Interviewer: The target is dihydroneopterin aldolase: MPTSREVAIFEAGIKLGALYHQFVGTPVSLESAELLERAIERSVLSQPFVKSVHVSINKDLIKKSENRFGYCELEGKMLQVELFVEVEGETVRALLEVDETGYPLMRLEE

The starting design is an 81-residue minibinder: RPRRWLRRARFTDSDGDTWFVLVTDSGIVLFWRVPPGGPPELYAVDLSDNPRILREVLDLMERGDYRRLVRLLDELAAADR

Predicted starting complex, target first:
Amino acid sequence: MPTSREVAIFEAGIKLGALYHQFVGTPVSLESAELLERAIERSVLSQPFVKSVHVSINKDLIKKSENRFGYCELEGKMLQVELFVEVEGETVRALLEVDETGYPLMRLEE
Amino acid sequence: RPRRWLRRARFTDSDGDTWFVLVTDSGIVLFWRVPPGGPPELYAVDLSDNPRILREVLDLMERGDYRRLVRLLDELAAADR
């Protein structure tokens, strides 16, 4: 039987993966970025085991990537996510953020 | 779990607007309406407490009945205001 901590780690990975899979590729603009951030947060927060979530979309990268109509497709490198998952009192903090090479990396922090 | 509710669609309506629709695995419906000249409009409607309407959105997306889908999405956007 997995421990509550092992389950929390597993769930944190699933939640970050699901977030990435669902939202990368959707349209985003400077005007819509904040609404999208809140929509992602609400979607993730409603899932089992999620204690809190914060999403920030890099507006500088949106500006650099926008087409002539003022929008682009959301890319993983634009996302910064902090996720707290709790299972039976065990809390795990997980992050999605770019690493030093610009790769959007999912990792645990505890 | 998964992907039970997760659905995506991209299509162009008869007016030439491009639509992107995302139903998240938690039952939130996001939709973008992008006219040919821009700018895009984003709407987010939480249908997790309205399973009947959520099912209709999902059914229309699965069948590809985009004319009726656009009508329903427009109604949802208007009611959310």
């Amino acid at each position: 039987m997995p421990t509550s901590r092992e389950v929390a780690i597993f769930e944190a990975g699933i939640k970050l993966g699901a977030l990435y899979h669902q939202f990368v590729g959707t349209p985003v603009s400077l005007e819509s970025a904040e609404l999208l951030e809140r929509a992602i947060e609400r979607s993730v927060l409603s899932q089992p085991f999620v204690k809190s979530v914060h999403v920030s979309i890099n507006k500088d990268l949106i500006k650099k990537s926008e087409n002539r109509f003022g929008y682009c497709e959301l890319e993983g490198k634009m996302l910064q996510v902090e996720l707290f998952v709790e299972v039976e009192g065990e809390t795990v903090r997980a992050l999605l953020e770019v690493d030093e090479t610009g790769y959007p990396l999912m990792r645990l922090e505890e | 779990r998964p992907r039970r509710w997760l659905r995506r669609a991209r299509f162009t309506d008869s007016d030439g607007d491009t639509w992107f629709v995302l139903v998240t695995d938690s039952g939130i419906v996001l939709f973008w309406r992008v006219p040919p000249g821009g700018p895009p409009e984003l709407y987010a409607v939480d249908l997790s407490d309205n399973p009947r309407i959520l099912r209709e959105v999902l059914d229309l997306m699965e069948r590809g009945d985009y004319r009726r889908l656009v009508r329903l999405l427009d109604e949802l956007a208007a009611a959310d205001r």

Where do they meet?

Designer: The binder lays its strands and loops across target helices carrying His21, Gln22, Phe23, Leu35, Ala39 and Ser43, and reaches Pro27 and Tyr71 nearby. Every structure and outcome here is a computational prediction, not an assay result.

Interviewer: The binder's Pro40, in a loop, rests against the target's Tyr71. Does Pro40Met loosen the predicted hold?

Designer: No, the modelled hold becomes firmer. Methionine keeps Tyr71 and also reaches the target's Pro27, Val28 and Ser29, so its long, flexible side chain probably covers surface that proline cannot. This variant becomes the parent sequence.

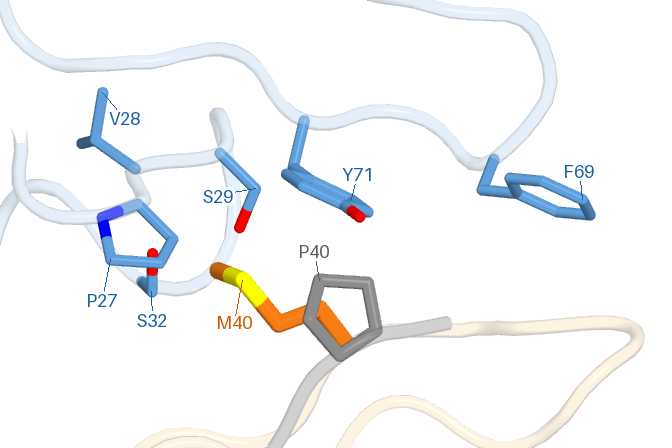
Pro40Met, with the old side chain gray, the new one orange, and target residues including Pro27, Val28, Ser29 and Tyr71 blue. The close-ups each come from a single predicted structure, whose polar contacts are dashed; a bond that most other predictions lack is treated as absent in the text.

Interviewer: The binder's loop residue Ser26 sits against the target's Ser43, hydrogen-bonding to its side chain and backbone. How does Ser26Thr compare with the parent sequence?

Designer: It is predicted to bind worse. Threonine keeps those bonds and bonds to the target's Ser46, but leans on Gln47 instead of Ser43. The extra methyl may fit awkwardly in a snug polar spot.

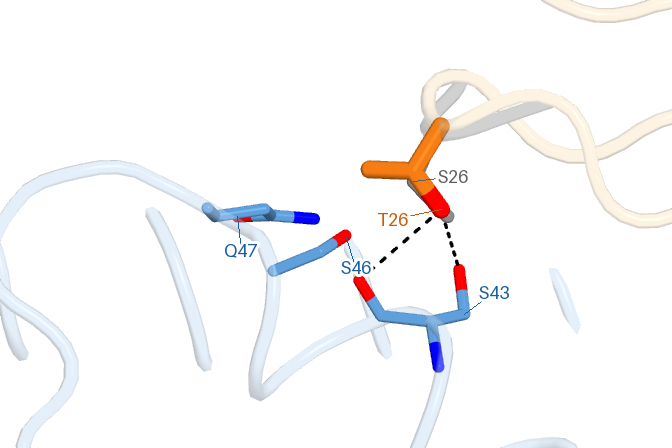
Ser26Thr beside the target's Ser43, Ser46 and Gln47.

Interviewer: In the binder's third strand, Leu30 contacts the target's Phe23 and Ala39; in the fourth, Tyr43 grazes target Leu35. Does binding get worse or better with Leu30Phe plus Tyr43Val?

Designer: Much worse, by prediction. Phenylalanine adds the target's Leu36, while valine makes no lasting contact. Binder Thr24 stops nestling against target Ser43, and binder Asp25 loses a bond to target Gln22. The larger ring may displace the sheet, but either mutation could be responsible.

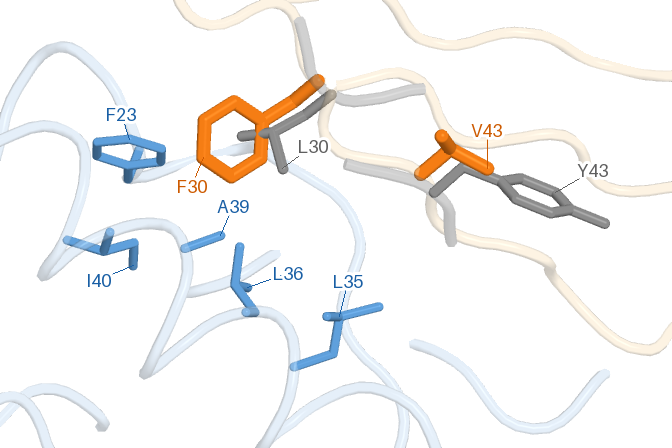
Leu30Phe and Tyr43Val with the target's Phe23, Leu35, Leu36 and Ala39.

Interviewer: The binder's Leu22, in the second strand, touches target Phe23, and its Asp46, in the fourth, forms a salt bridge with target Arg42. Would Leu22Tyr with Asp46Asn be a gain or a loss?

Designer: A large predicted loss. Tyrosine touches the target's Gln22 as well as Phe23, but neutral asparagine gives up the salt bridge, and binder Asp25 loses contacts with target Gln22 and Gln47. Added bulk and lost charge are both plausible causes.

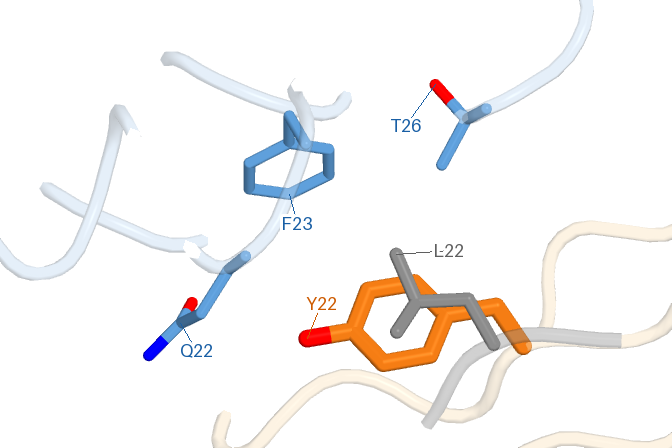
Leu22Tyr beside the target's Gln22, Phe23 and Thr26.

Interviewer: The binder's Thr18, in the second strand, has no stable target contact, and its Ala44, in the fourth, just brushes target Ala39. Is Thr18Arg with Ala44Val likely to hurt?

Designer: No, the prediction is that it helps. Valine settles against the target's Leu35 and Ala39, while arginine only skims Tyr71, and binder Arg8 loses a bond to the target's Gln22 backbone. Better hydrophobic filling is a plausible reason, though the mutations arrive together. Both join the parent sequence.

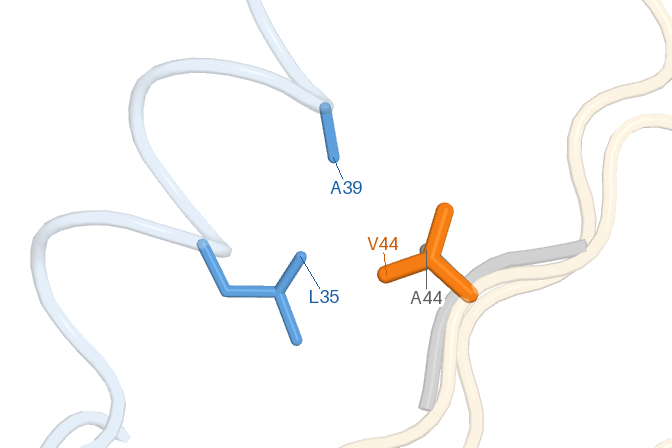
Ala44Val beside the target's Leu35 and Ala39.

Interviewer: The binder's Arg8, in the first strand, hydrogen-bonds to the backbone of target His21. Would Arg8Ile be preferred over the parent sequence?

Designer: No, the parent sequence is expected to bind far better. The variant has no reliably modelled placement on the target. Isoleucine's side chain cannot donate a hydrogen bond, which may remove an anchor.

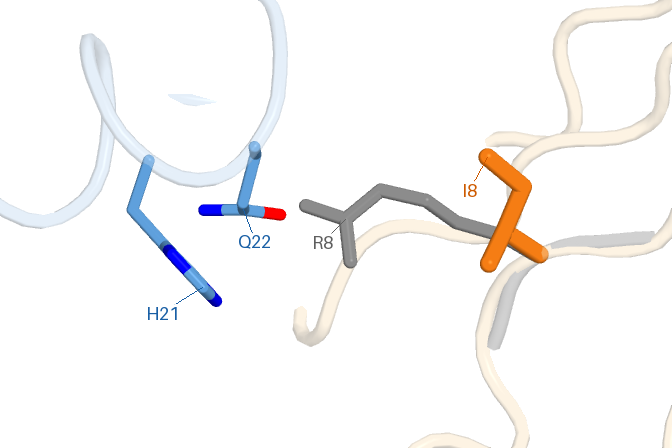
Arg8Ile, with the variant laid onto the earlier design's pose, near the target's His21 and Gln22.

Interviewer: The binder's loop residue Pro39 lightly touches target Phe69. Does Pro39Gln weaken the hold?

Designer: No, the computed hold is about the same. Glutamine touches Phe69 just as lightly, suggesting a position at the fringe of the interface. The parent sequence keeps proline.

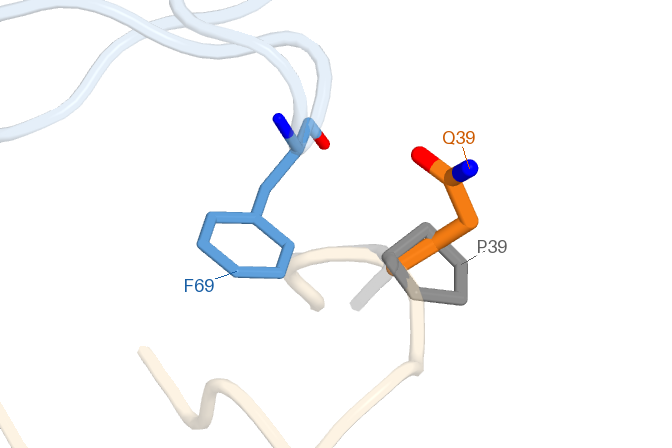
Pro39Gln near the target's Phe69.

Interviewer: The binder's Leu42, in the fourth strand, lies against the target's Ser32, Leu35 and Leu36. How does Leu42Glu compare?

Designer: Its predicted binding is far worse. Glutamate hydrogen-bonds to Ser32 but abandons both leucines. The binder's Arg8 and Arg10 gain polar contacts, while its Asp25 and Ser26 lose some. A carboxylate is probably a poor partner for this greasy patch.

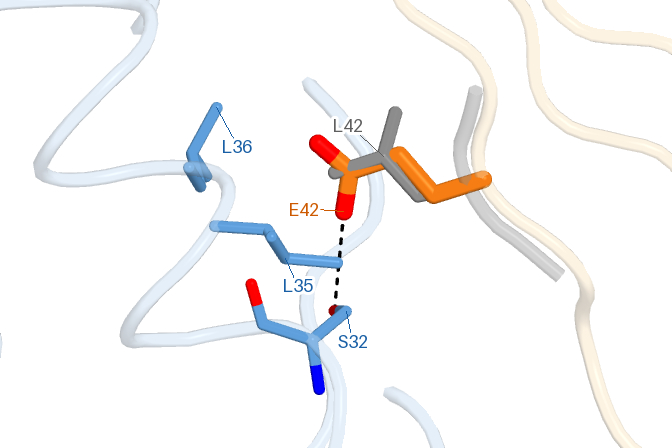
Leu42Glu beside the target's Ser32, Leu35 and Leu36.

Interviewer: The binder's loop residue Leu6 leans on target Gln22, and its Ser26 bonds to the target's Ser43 and Ser46. Is Leu6Ile with Ser26Lys worse or better?

Designer: Far worse, the prediction says. Isoleucine loses steady contact, and lysine merely rests on Ser46, without serine's hydrogen bonds. The binder's Thr24 and Asp25 lose bonds too. As with threonine, position 26 may lack room, though Leu6Ile could share the blame.

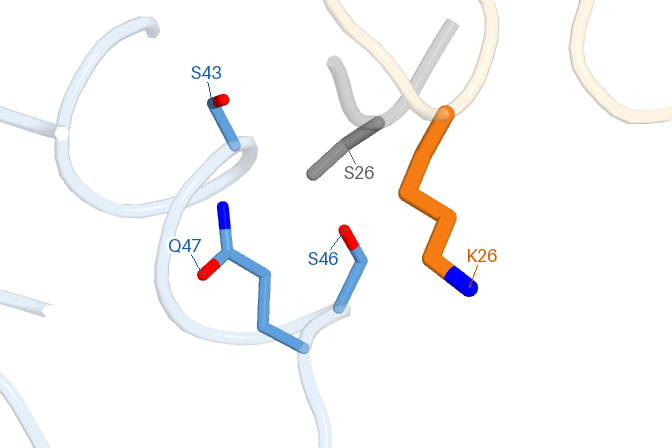
Ser26Lys beside the target's Ser43, Ser46 and Gln47.

Interviewer: The binder's Val34, in the third strand, contacts target Tyr71. Would Val34Ile be a gain or a loss?

Designer: Neither, as modelled. Isoleucine meets the same ring, and its extra carbon apparently finds nothing more to do. Valine stays.

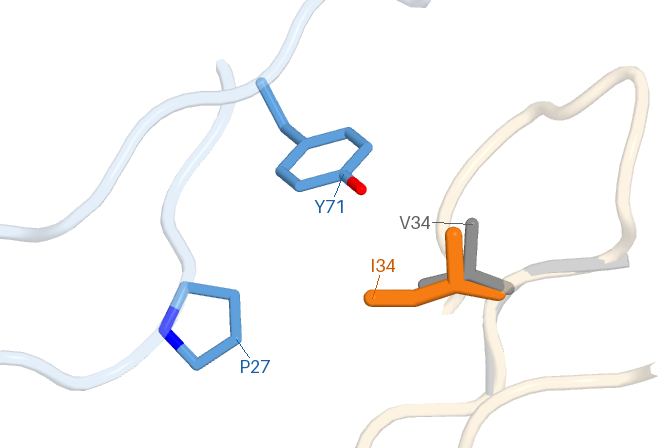
Val34Ile with the target's Pro27 and Tyr71.

Interviewer: Back to the binder's Arg8 and its bond to the target's His21 backbone. Is Arg8His likely to hurt?

Designer: Yes, it is predicted to hurt badly. Histidine lies against target Gln22 instead, and the binder shifts. Its Trp5 and Arg10 find new contacts, but its Thr24 leaves the target's Phe23 and Ser43. Histidine can donate a hydrogen bond, yet is probably too short for this one.

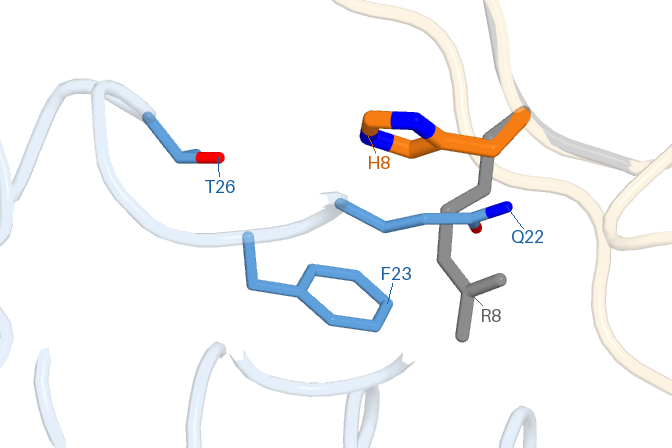
Arg8His, with the old binder laid onto the new pose, near the target's Gln22, Phe23 and Thr26.

Interviewer: Would Arg8Val, replacing that same partner of the His21 backbone, be preferred over the parent sequence?

Designer: No, the prediction strongly favors the parent sequence. Valine also rests on target Gln22, the binder moves, and its Thr24 again loses Phe23 and Ser43. Taken together, the replacements suggest that arginine's long reach to the backbone holds the binder in register.

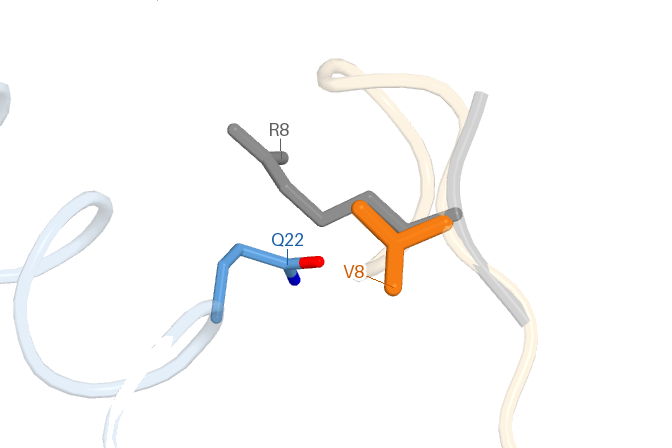
Arg8Val, with the old binder laid onto the new pose, near the target's Gln22.

Interviewer: The binder's Gly38, in a loop, makes glancing contact with target Phe69. Does Gly38Lys reduce the hold?

Designer: No, the predicted hold is essentially unchanged. Lysine has no persistent target contact and may simply face solvent. It isn't carried forward.

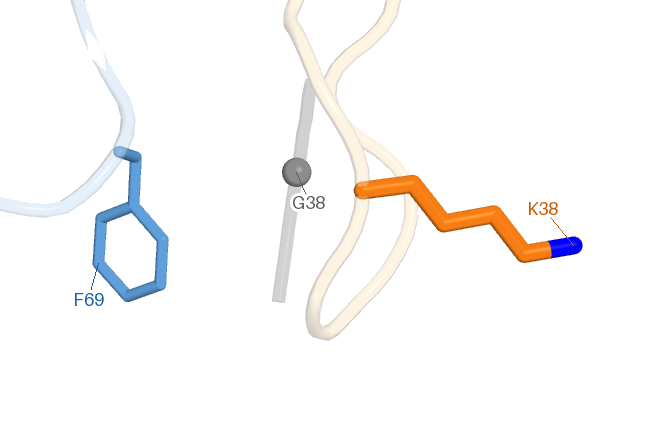
Gly38Lys near the target's Phe69.

Interviewer: The binder's Phe20, in the second strand, sits on target Pro27. How does Phe20Lys compare with the parent sequence?

Designer: It is modelled as binding far worse. Lysine still reaches Pro27 and binder Leu22 picks up target Gln22, but the binder's Leu6, Arg8 and Asp25 lose contacts around target His21 and Gln22. A flat ring against proline probably steadies the interface in a way a flexible, charged chain cannot.

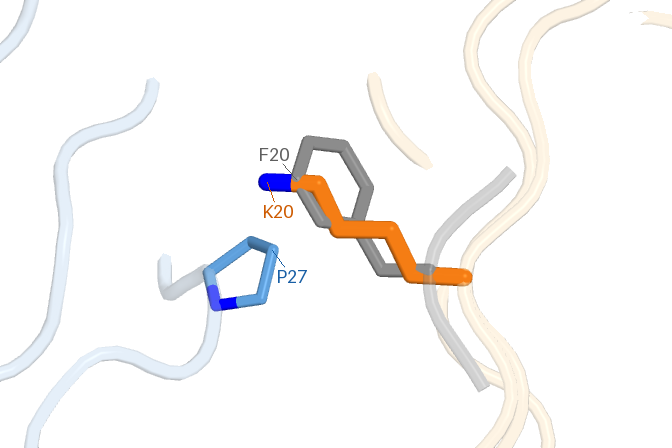
Phe20Lys beside the target's Pro27.

Interviewer: The binder's Leu22 and Leu30 both touch target Phe23, and Leu30 also meets Ala39. Does binding get worse or better with Leu22Phe plus Leu30Lys?

Designer: The prediction is much worse, with no trustworthy bound arrangement to inspect. Burying lysine's charge would be costly, and phenylalanine might crowd Phe23, but their effects can't be separated.

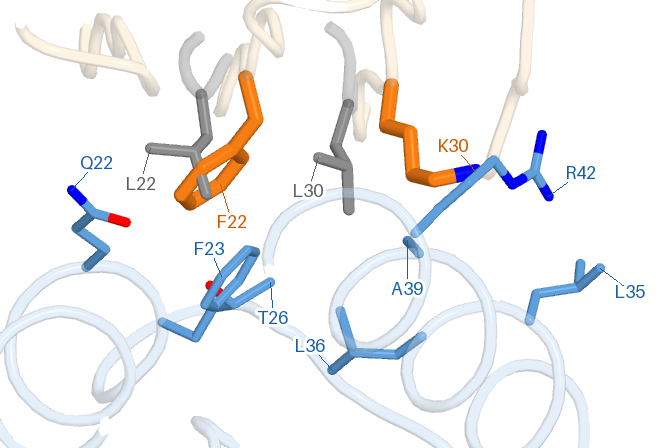
Leu22Phe and Leu30Lys with target residues including Phe23, Leu35, Leu36 and Ala39.

Interviewer: Returning to the binder's Leu42, against the target's Ser32, Leu35 and Leu36, would Leu42Gln be a gain or a loss?

Designer: A heavy computed loss. Glutamine bonds to Ser32 and retains Leu35 but loses Leu36, and the distant contacts rearrange as they do with glutamate. Since glutamine is neutral, the trouble seems to be polarity rather than charge alone.

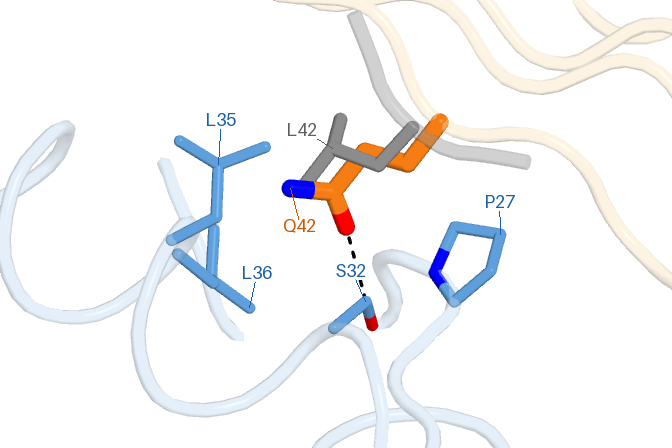
Leu42Gln with the target's Pro27, Ser32, Leu35 and Leu36.

Interviewer: The binder's Arg18 skims target Tyr71, and its loop residue Asp25 hydrogen-bonds to the target's Gln22 and Gln47. Is Arg18Ser with Asp25Gln likely to hurt?

Designer: No, the predicted interaction stays about level. Serine makes no steady contact. Glutamine keeps its backbone bond and packing with Gln22 but drops the side-chain bonds, while binder Arg10 gains a salt bridge to target Glu73. Barring compensation, neither Arg18 nor the aspartate side chain looks essential, which hints that Val44 drives the earlier gain. The parent sequence stands.

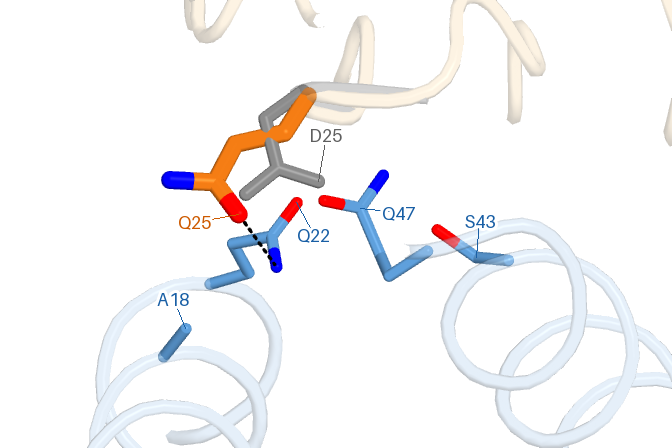
Asp25Gln with the target's Ala18, Gln22, Ser43 and Gln47.

Interviewer: The binder's Pro39, again, only brushes target Phe69. Would Pro39Ala be preferred over the parent sequence?

Designer: No, neither is expected to bind better. Alanine lets go of Phe69, and binder Asp46 no longer presses against target Arg42, at little apparent cost. That fits a tolerant edge position, and proline remains.

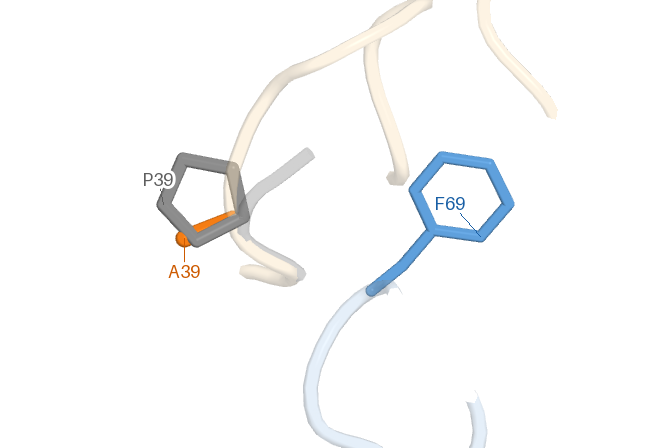
Pro39Ala near the target's Phe69.

Interviewer: Which design comes out best overall?

Designer: The one carrying Thr18Arg, Pro40Met and Ala44Val. It is predicted to bind far better than the start, with a confidently modelled interface. Its sequence is: RPRRWLRRARFTDSDGDRWFVLVTDSGIVLFWRVPPGGPMELYVVDLSDNPRILREVLDLMERGDYRRLVRLLDELAAADR

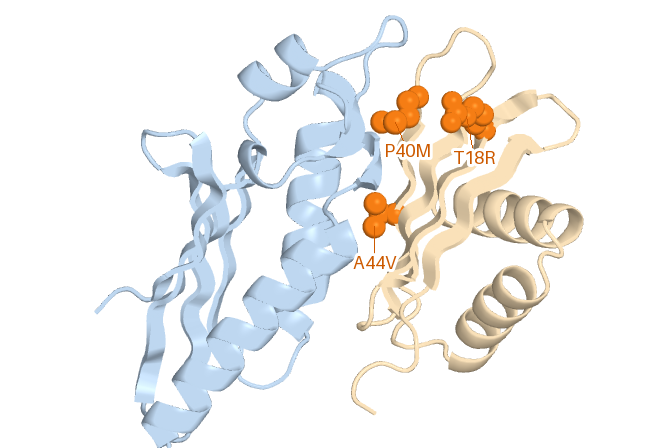
The whole final complex, with the target pale blue, the binder pale orange, and side chains that differ from the start as orange spheres.

Interviewer: So what does this target want from a binder?

Designer: The predictions favor a well-fitted hydrophobic face held in place by polar anchors. On the binder, that means an aromatic Phe20 against target Pro27, a long nonpolar Met40 spanning Pro27 to Ser29 and Tyr71, and Leu42 and probably Val44 on the helix carrying Leu35. The binder's Leu22 and Leu30 look best left against target Phe23, though they change only alongside other mutations.

The favored anchors are Arg8, reaching the target's His21 backbone, and a small Ser26, bonding to target Ser43. Asp46 may help through its salt bridge with target Arg42. Binder positions 38 and 39 tolerate the changes tried, as does isoleucine at 34.

The predictions argue against shortening the side chain at binder position 8, enlarging it at 26, or putting polar groups at 42 or lysine at 20. They also show that a new contact is no guarantee of better binding, especially when established ones are lost elsewhere.